A nanobody and its mutants against Redoxin

The starting design is a 117-residue nanobody that sits against Redoxin where a loop, a strand and nearby helices meet. All structures and binding effects here are computed, not measured, and may be mistaken. Residues are numbered sequentially along each chain, without an antibody numbering scheme.

Target: MSSLFRRNATKASRTPQTSKAPQTPTAPQDRHVTLIRKPGCHLCDDAQAVIEKVCGDLGVPWEKKDITQDPQLHDQYWEQIPVVLVDGEQHTFWRVNEERLRKALTE

Starting design: QLQLVESGGGLVQAGGSLRLSCTASGSIYEMGWFRQGPGKEREFVADIDWSDGSTYYVDSVKGRFTISRDNAKNTLYLQMNSLKSEDTAVYYCAAKSADYYYLPPHWGKGTRVTVSS

Predicted complex (target, then binder):
Amino acid sequence: MSSLFRRNATKASRTPQTSKAPQTPTAPQDRHVTLIRKPGCHLCDDAQAVIEKVCGDLGVPWEKKDITQDPQLHDQYWEQIPVVLVDGEQHTFWRVNEERLRKALTE
Amino acid sequence: QLQLVESGGGLVQAGGSLRLSCTASGSIYEMGWFRQGPGKEREFVADIDWSDGSTYYVDSVKGRFTISRDNAKNTLYLQMNSLKSEDTAVYYCAAKSADYYYLPPHWGKGTRVTVSS
Repeated sequence: MSSLFRRNATKASRTPQTSKAPQTPTAPQDRHVTLIRKPGCHLCDDAQAVIEKVCGDLGVPWEKKDITQDPQLHDQYWEQIPVVLVDGEQHTFWRVNEERLRKALTE
Repeated sequence: QLQLVESGGGLVQAGGSLRLSCTASGSIYEMGWFRQGPGKEREFVADIDWSDGSTYYVDSVKGRFTISRDNAKNTLYLQMNSLKSEDTAVYYCAAKSADYYYLPPHWGKGTRVTVSS
């Protein structure tokens, strides 16, 4: 009768638990806003003013991207500008509502 | 599918008035008017939020143009007063769908406005 070698219970691998989508970061510095715009665009200027106010109030970093400097951005967004991304996902385009942006950044 | 049907364009003398209409066949989040003059890029004119009725205008038309809506008819209007030759353009109705807010806007085919001196 051959004996069976068994290791003690299979080594349990403690996989680090990582947060999973659709988790929304709660700390302001963990959020970010991207404005996709072009020069000479009045609607873009107004969208930027809303973003500056909301992100300034909340301590959220933000950036702008100029579609005239990036052909792929131009091809993707030219009909929709200005486009606002929150954490890399499209939040809105054209006019930006201050209350809706605050809600998106605080929930 | 969201469809936009425009009307109301035409020939008008400087100082005159014209009213554009755009009827939508679907759920609307936001609608507006854009225009493209000869040799120019398409530019924003005005829009209206469909839920709360708030309006926004480019500076060059403030006080002369009035955007409005009729929710029951799902229709957008642009009342254009004190028209100038610079207002000559093809005017496009545009809409942001409530059902597909991340997609490109829907555009009408445009209606021509010609302001003669």

The interface centres on the target's loop residues W94 and R95. Binder F34, A94, K96, P105 and W107 surround the tryptophan, while binder D47, S54, T55 and Y56 hold the arginine. Farther out, binder F44 rests on target L43, and binder Y29 and D49 meet target R100.

How would you describe the impact of S54->R + P105->L on binding? Negative, according to the prediction. Binder S54 originally hydrogen-bonds to target R95, and binder P105 fits against target E79, Q80, F93 and W94. The mutant cannot be placed reliably. Repulsion between arginines or the loss of proline's compact ring could be responsible, but the two effects cannot be separated.

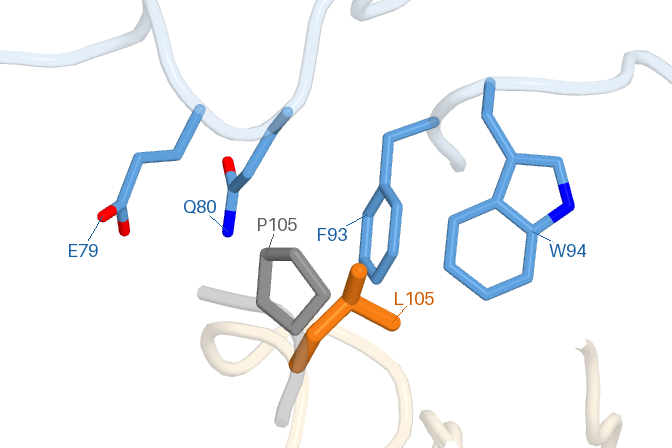
P105->L beside target E79, Q80, F93 and W94, with the old side chain gray, the new one orange and target residues blue. Each close-up shows one of several predicted models, with close polar atoms joined by dashes; only those that persist from model to model count as bonds in the text.

Is Y29->T + S54->K an upgrade over the starting design? No, it is predicted to be a sideways move and is not kept. Threonine gives up the tyrosine's hydrogen bond and packing with target R100, and lysine only grazes target R95. Binder D49 also loses its salt bridge to target R100. Since the outcome hardly changes, these contacts appear dispensable.

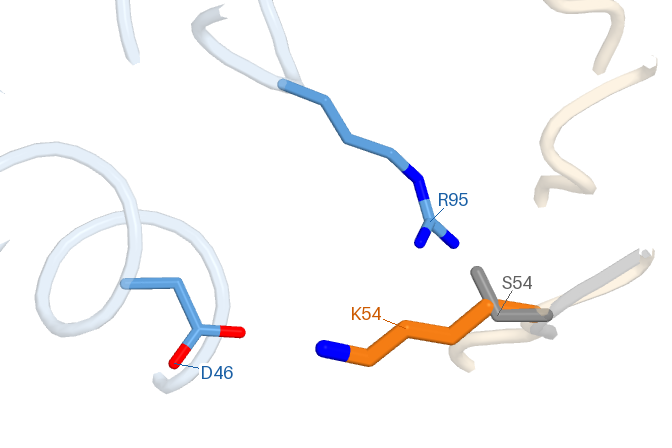
S54->K near target D46 and R95, with the old binder overlaid on the new pose.

Is D49->E favourable or unfavourable for binding? Neither; it looks neutral in the prediction, and aspartate stays. The longer acid loses the salt bridge to target R100 and merely brushes target R95, while binder T55 loses a backbone hydrogen bond. Again, the bridge seems to contribute little.

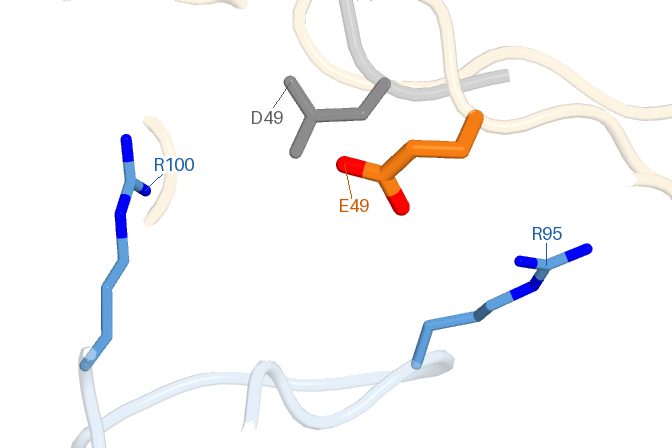
D49->E with target R95 and R100.

Is Y56->I expected to increase affinity for the target? Yes, an increase is expected, and this becomes the best design so far. Isoleucine keeps the tyrosine's packing against target L43, D46 and R95 without its hydrogen bond to D46. Binder E30 now lies against target W94 and R95, and binder E41 trades target K38 for H74, although binder D49 and T55 lose polar contacts. A smaller hydrophobic side chain may let the surfaces settle together more comfortably.

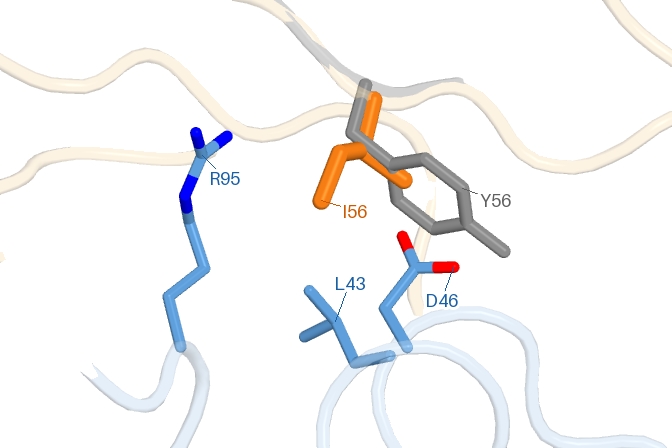
Y56->I among target L43, D46 and R95, with the old binder overlaid on the new pose.

Can P105->V be regarded as beneficial for engaging the target? No, it is predicted to be strongly detrimental. In the best design so far, the proline nestles against target Q80, F93 and W94; with valine, no dependable binding arrangement emerges. Valine is similar in size and also nonpolar, so proline's ring shape or its restraint on the backbone probably matters.

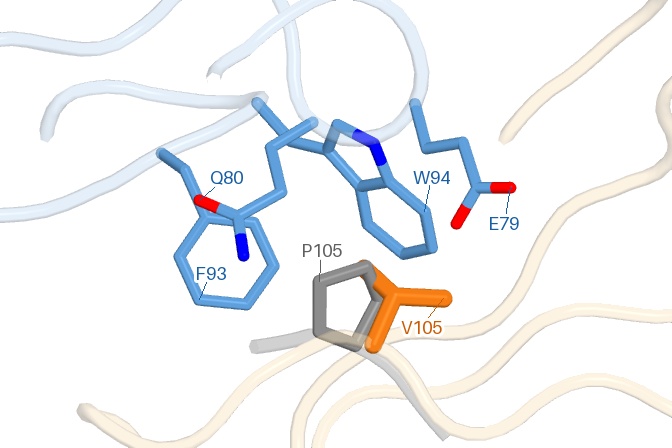
P105->V beside target E79, Q80, F93 and W94.

What impact does E30->A + A94->Y have on binding? A very negative one is predicted. Beforehand, binder E30 lies along target W94 and R95, and binder A94 touches the same tryptophan. Afterwards, the binder's position is uncertain. One mutation removes contact surface and the other adds bulk where space may be scarce, so either could do the damage.

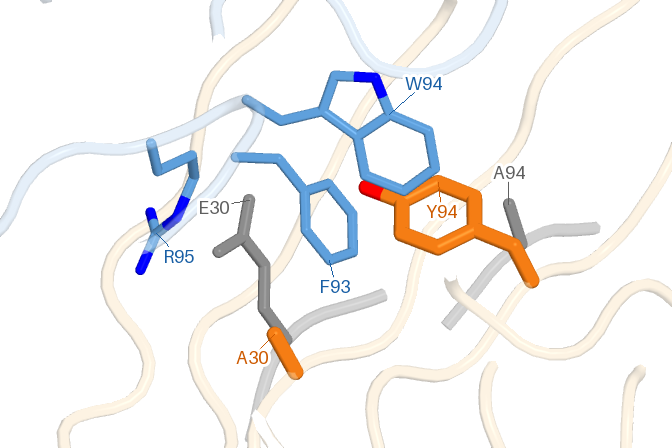
E30->A + A94->Y around target F93, W94 and R95.

Is D47->Q an upgrade over the best design so far? No, it is a large predicted downgrade. The aspartate touches target L43 and forms a salt bridge with target R95, whereas the mutant finds no convincing placement. Glutamine can hydrogen-bond but is longer and uncharged, which suggests that a short acid suits this spot.

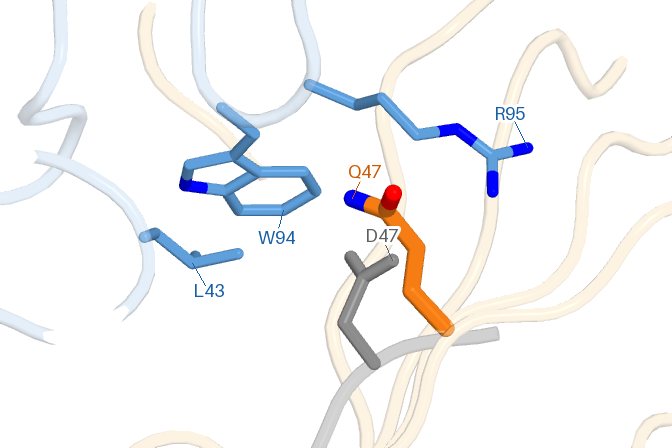
D47->Q near target L43, W94 and R95.

Does D47->S count as favourable or unfavourable? Unfavourable for predicted binding. Serine loses the salt bridge and the contact with target L43, and scarcely reaches target R95. Binder E30 pairs with that arginine instead but leaves target W94. This substitute bridge may explain why serine costs less than glutamine.

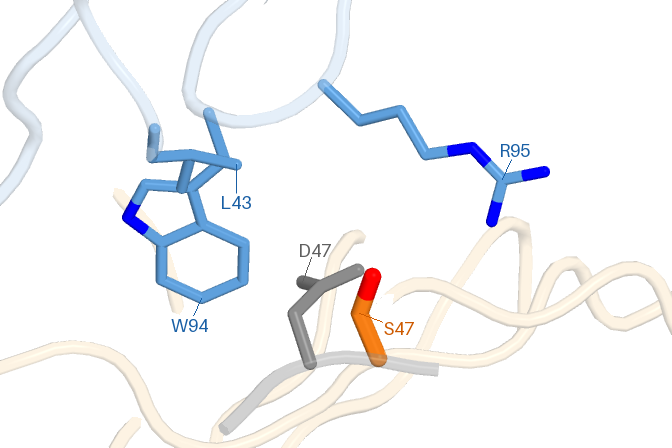
D47->S near target L43, W94 and R95.

Should K96->Q + P104->K's neutral counterpart, K96->Q + P104->T, raise affinity? No; a large decrease is expected. Binder K96 hydrogen-bonds to target T92 and the backbone of target F93 and R95, while lying against F93 and W94. Binder P104 only skims target Q80 and F93. The mutant has no trustworthy pose. Losing the lysine's many contacts is the likelier cause, though the paired mutations leave this unproven.

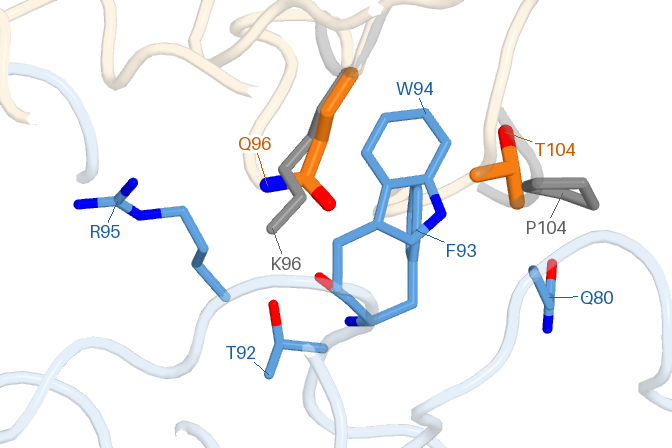
K96->Q + P104->T overlaid on the earlier pose, with target Q80, T92, F93, W94 and R95.

Is P104->K beneficial for engagement of the target? Yes, the predicted benefit is large, and it joins I56 in the best design so far. Like the proline, the lysine hardly touches target Q80 and F93. Its neighbour, binder L103, gains backbone hydrogen bonds to target Q80 and Q90. The benefit may therefore be indirect, with the removal of proline freeing the loop to align its backbone.

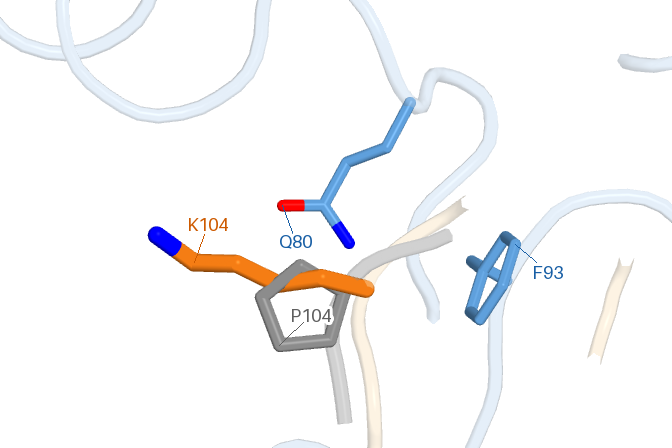
P104->K beside target Q80 and F93.

How would you describe the effect of D47->R? Strongly negative for modelled binding. The new arginine still touches target R95, but places a positive charge where an acid used to pair with it. Binder E30 loses its packing and binder S54 a backbone hydrogen bond. Binder D49 picks up a salt bridge to target R95, apparently too little to offset the repulsion.

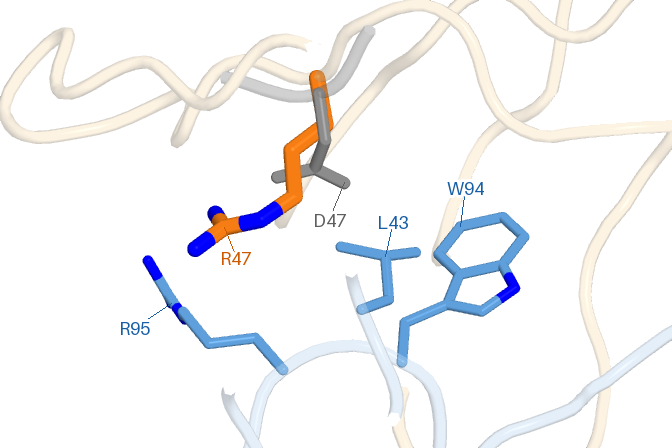
D47->R near target L43, W94 and R95.

Does K96->D improve on the best design so far? No, it is computed to be a major downgrade. Aspartate still touches target F93 and W94, but the lysine's hydrogen bonds vanish and the binder shifts. Lysine can donate hydrogen bonds to backbone carbonyl oxygens and a short carboxylate cannot, which probably accounts for the loss.

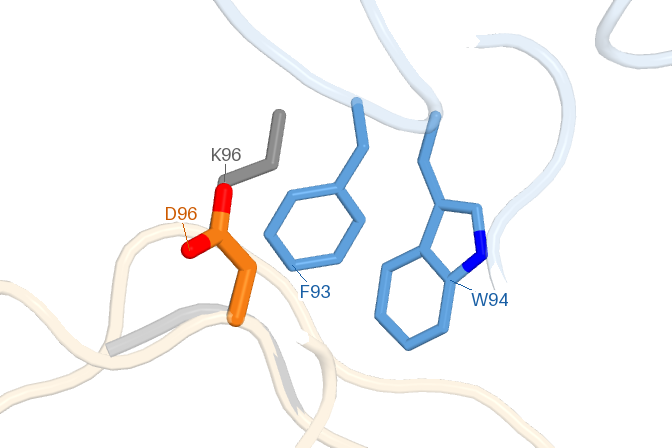
K96->D against target F93 and W94, with the old binder overlaid on the new pose.

Is L103->W favourable or unfavourable for binding? Unfavourable, the prediction says. Leucine rests on target Q90 and makes backbone hydrogen bonds to target Q80 and Q90. Tryptophan makes only glancing contact there, and binder D59 also lets go of target H42. The bulky ring may pull the loop out of line, so even backbone bonds can depend on the side chain.

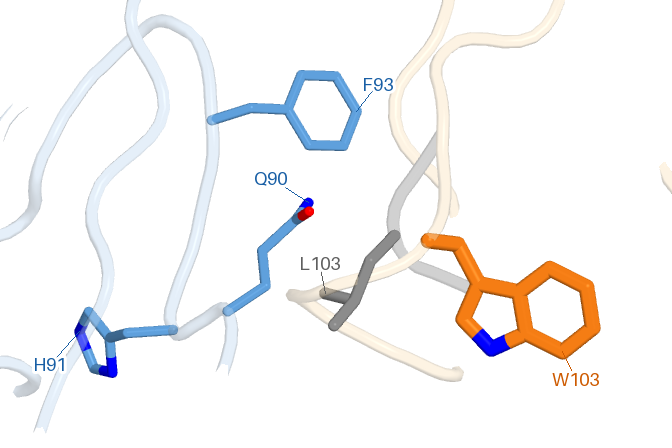
L103->W beside target Q90, H91 and F93.

Is K96->W expected to increase affinity? No; a steep decrease is expected. The lysine links target T92, F93, W94 and R95, and with tryptophan the binder has no well-defined position. An aromatic ring might seem a good match for aromatic neighbours, but the site appears to need a slender chain with a charged, hydrogen-donating tip.

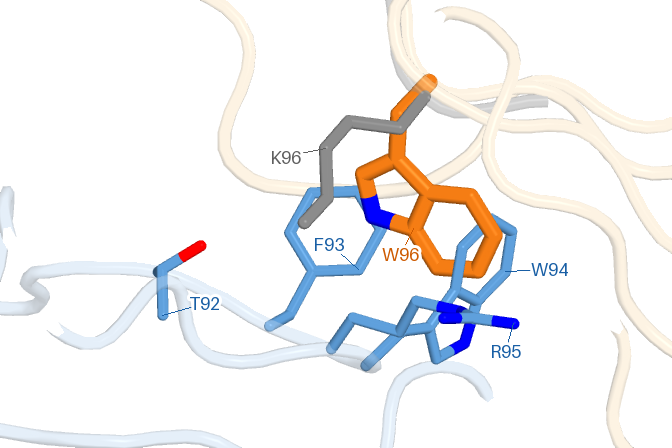
K96->W overlaid on the earlier pose, with target T92, F93, W94 and R95.

Can A94->W be regarded as beneficial? No, it is highly detrimental to predicted binding. The binder's new tryptophan touches target W94, as the alanine does, but the whole binder moves. Binder E30, D47 and I56 lose their packing against target W94, L43 and D46, respectively. The large ring probably acts as a wedge, and new polar contacts with target R100 and Q90 do not compensate.

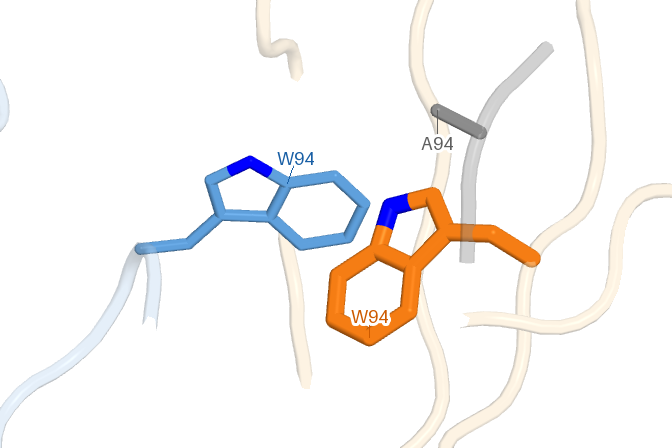
Binder A94->W against target W94.

What is the impact of E30->D on binding? Very negative, as modelled. Glutamate lies along target W94 and R95, whereas aspartate makes no lasting contact. The binder shifts, losing contacts with target H42, L43 and D46. The charge is unchanged, so the reach of one extra methylene group seems important.

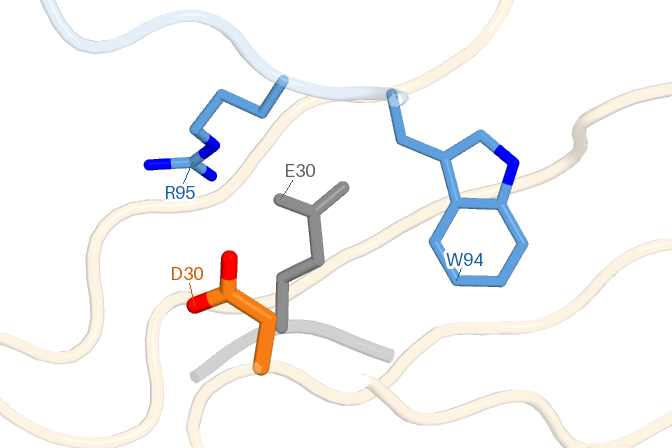
E30->D beside target W94 and R95.

Is Y29->A + D49->G an upgrade over the best design so far? Yes, it is a predicted upgrade, and both mutations are kept. Alanine drops the tyrosine's faint contact with target N97 and R100, and glycine gives up most of the aspartate's contact with target R95. Binder E30 gains a salt bridge to that arginine and a hydrogen bond to its backbone, while binder I56 moves from target D46 to L43. Trimming may make room for this better pairing, though neither mutation can be credited alone.

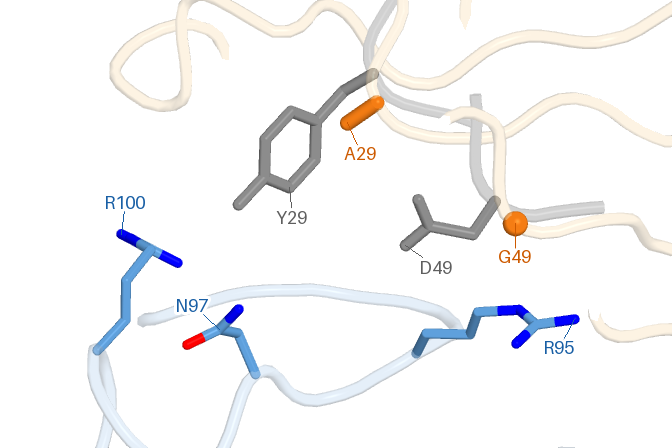
Y29->A + D49->G with target R95, N97 and R100.

Is I56->Y favourable or unfavourable in this setting? It is predicted to be unfavourable, so isoleucine stays. Tyrosine keeps the contacts with target H42 and L43 and adds packing and a hydrogen bond with target D46. The contacts do not explain the decline, but it agrees with the earlier comparison of these two residues.

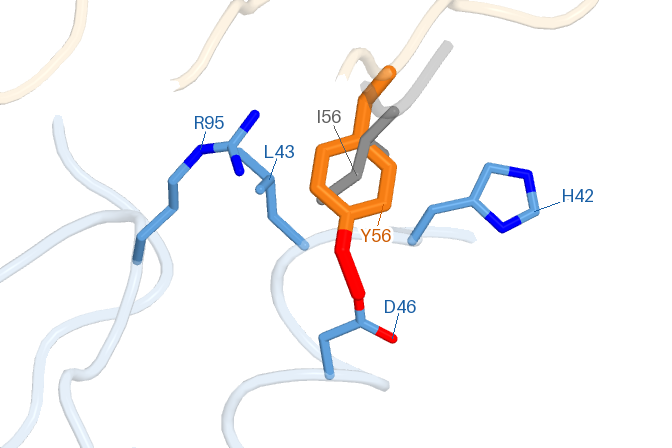
I56->Y among target H42, L43, D46 and R95.

The best design overall carries Y29->A + D49->G + Y56->I + P104->K. It is predicted to bind far better than the starting design, and its interface is modelled with confidence.

Final design: QLQLVESGGGLVQAGGSLRLSCTASGSIAEMGWFRQGPGKEREFVADIGWSDGSTIYVDSVKGRFTISRDNAKNTLYLQMNSLKSEDTAVYYCAAKSADYYYLKPHWGKGTRVTVSS

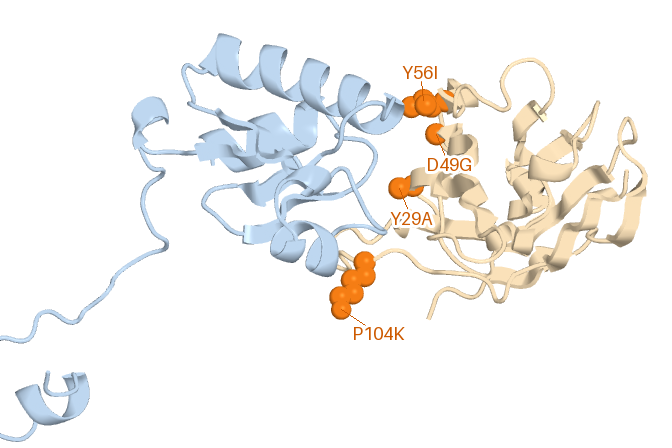
The final complex, with the target pale blue, the binder pale orange and side chains that differ from the start as orange spheres.

The predictions favour a binder built around target W94 and R95. At the tryptophan, they prefer a small alanine at binder position 94, proline at 105 and a lysine at 96 that hydrogen-bonds to the target's backbone. At the arginine, they prefer two acids of particular lengths, aspartate at binder position 47 and glutamate at 30.

Around this core, the favoured binder has isoleucine at 56 against target H42 and L43, leucine at 103 for backbone bonding with target Q80 and Q90, and lysine in place of proline at 104. Small residues at binder positions 29 and 49 do well together, and their original contacts with target R100 look expendable. The changes to avoid in the binder are bulky rings at 94, 96 or 103, a shorter acid at 30, replacement of P105, and loss or reversal of the charge at 47 or 96.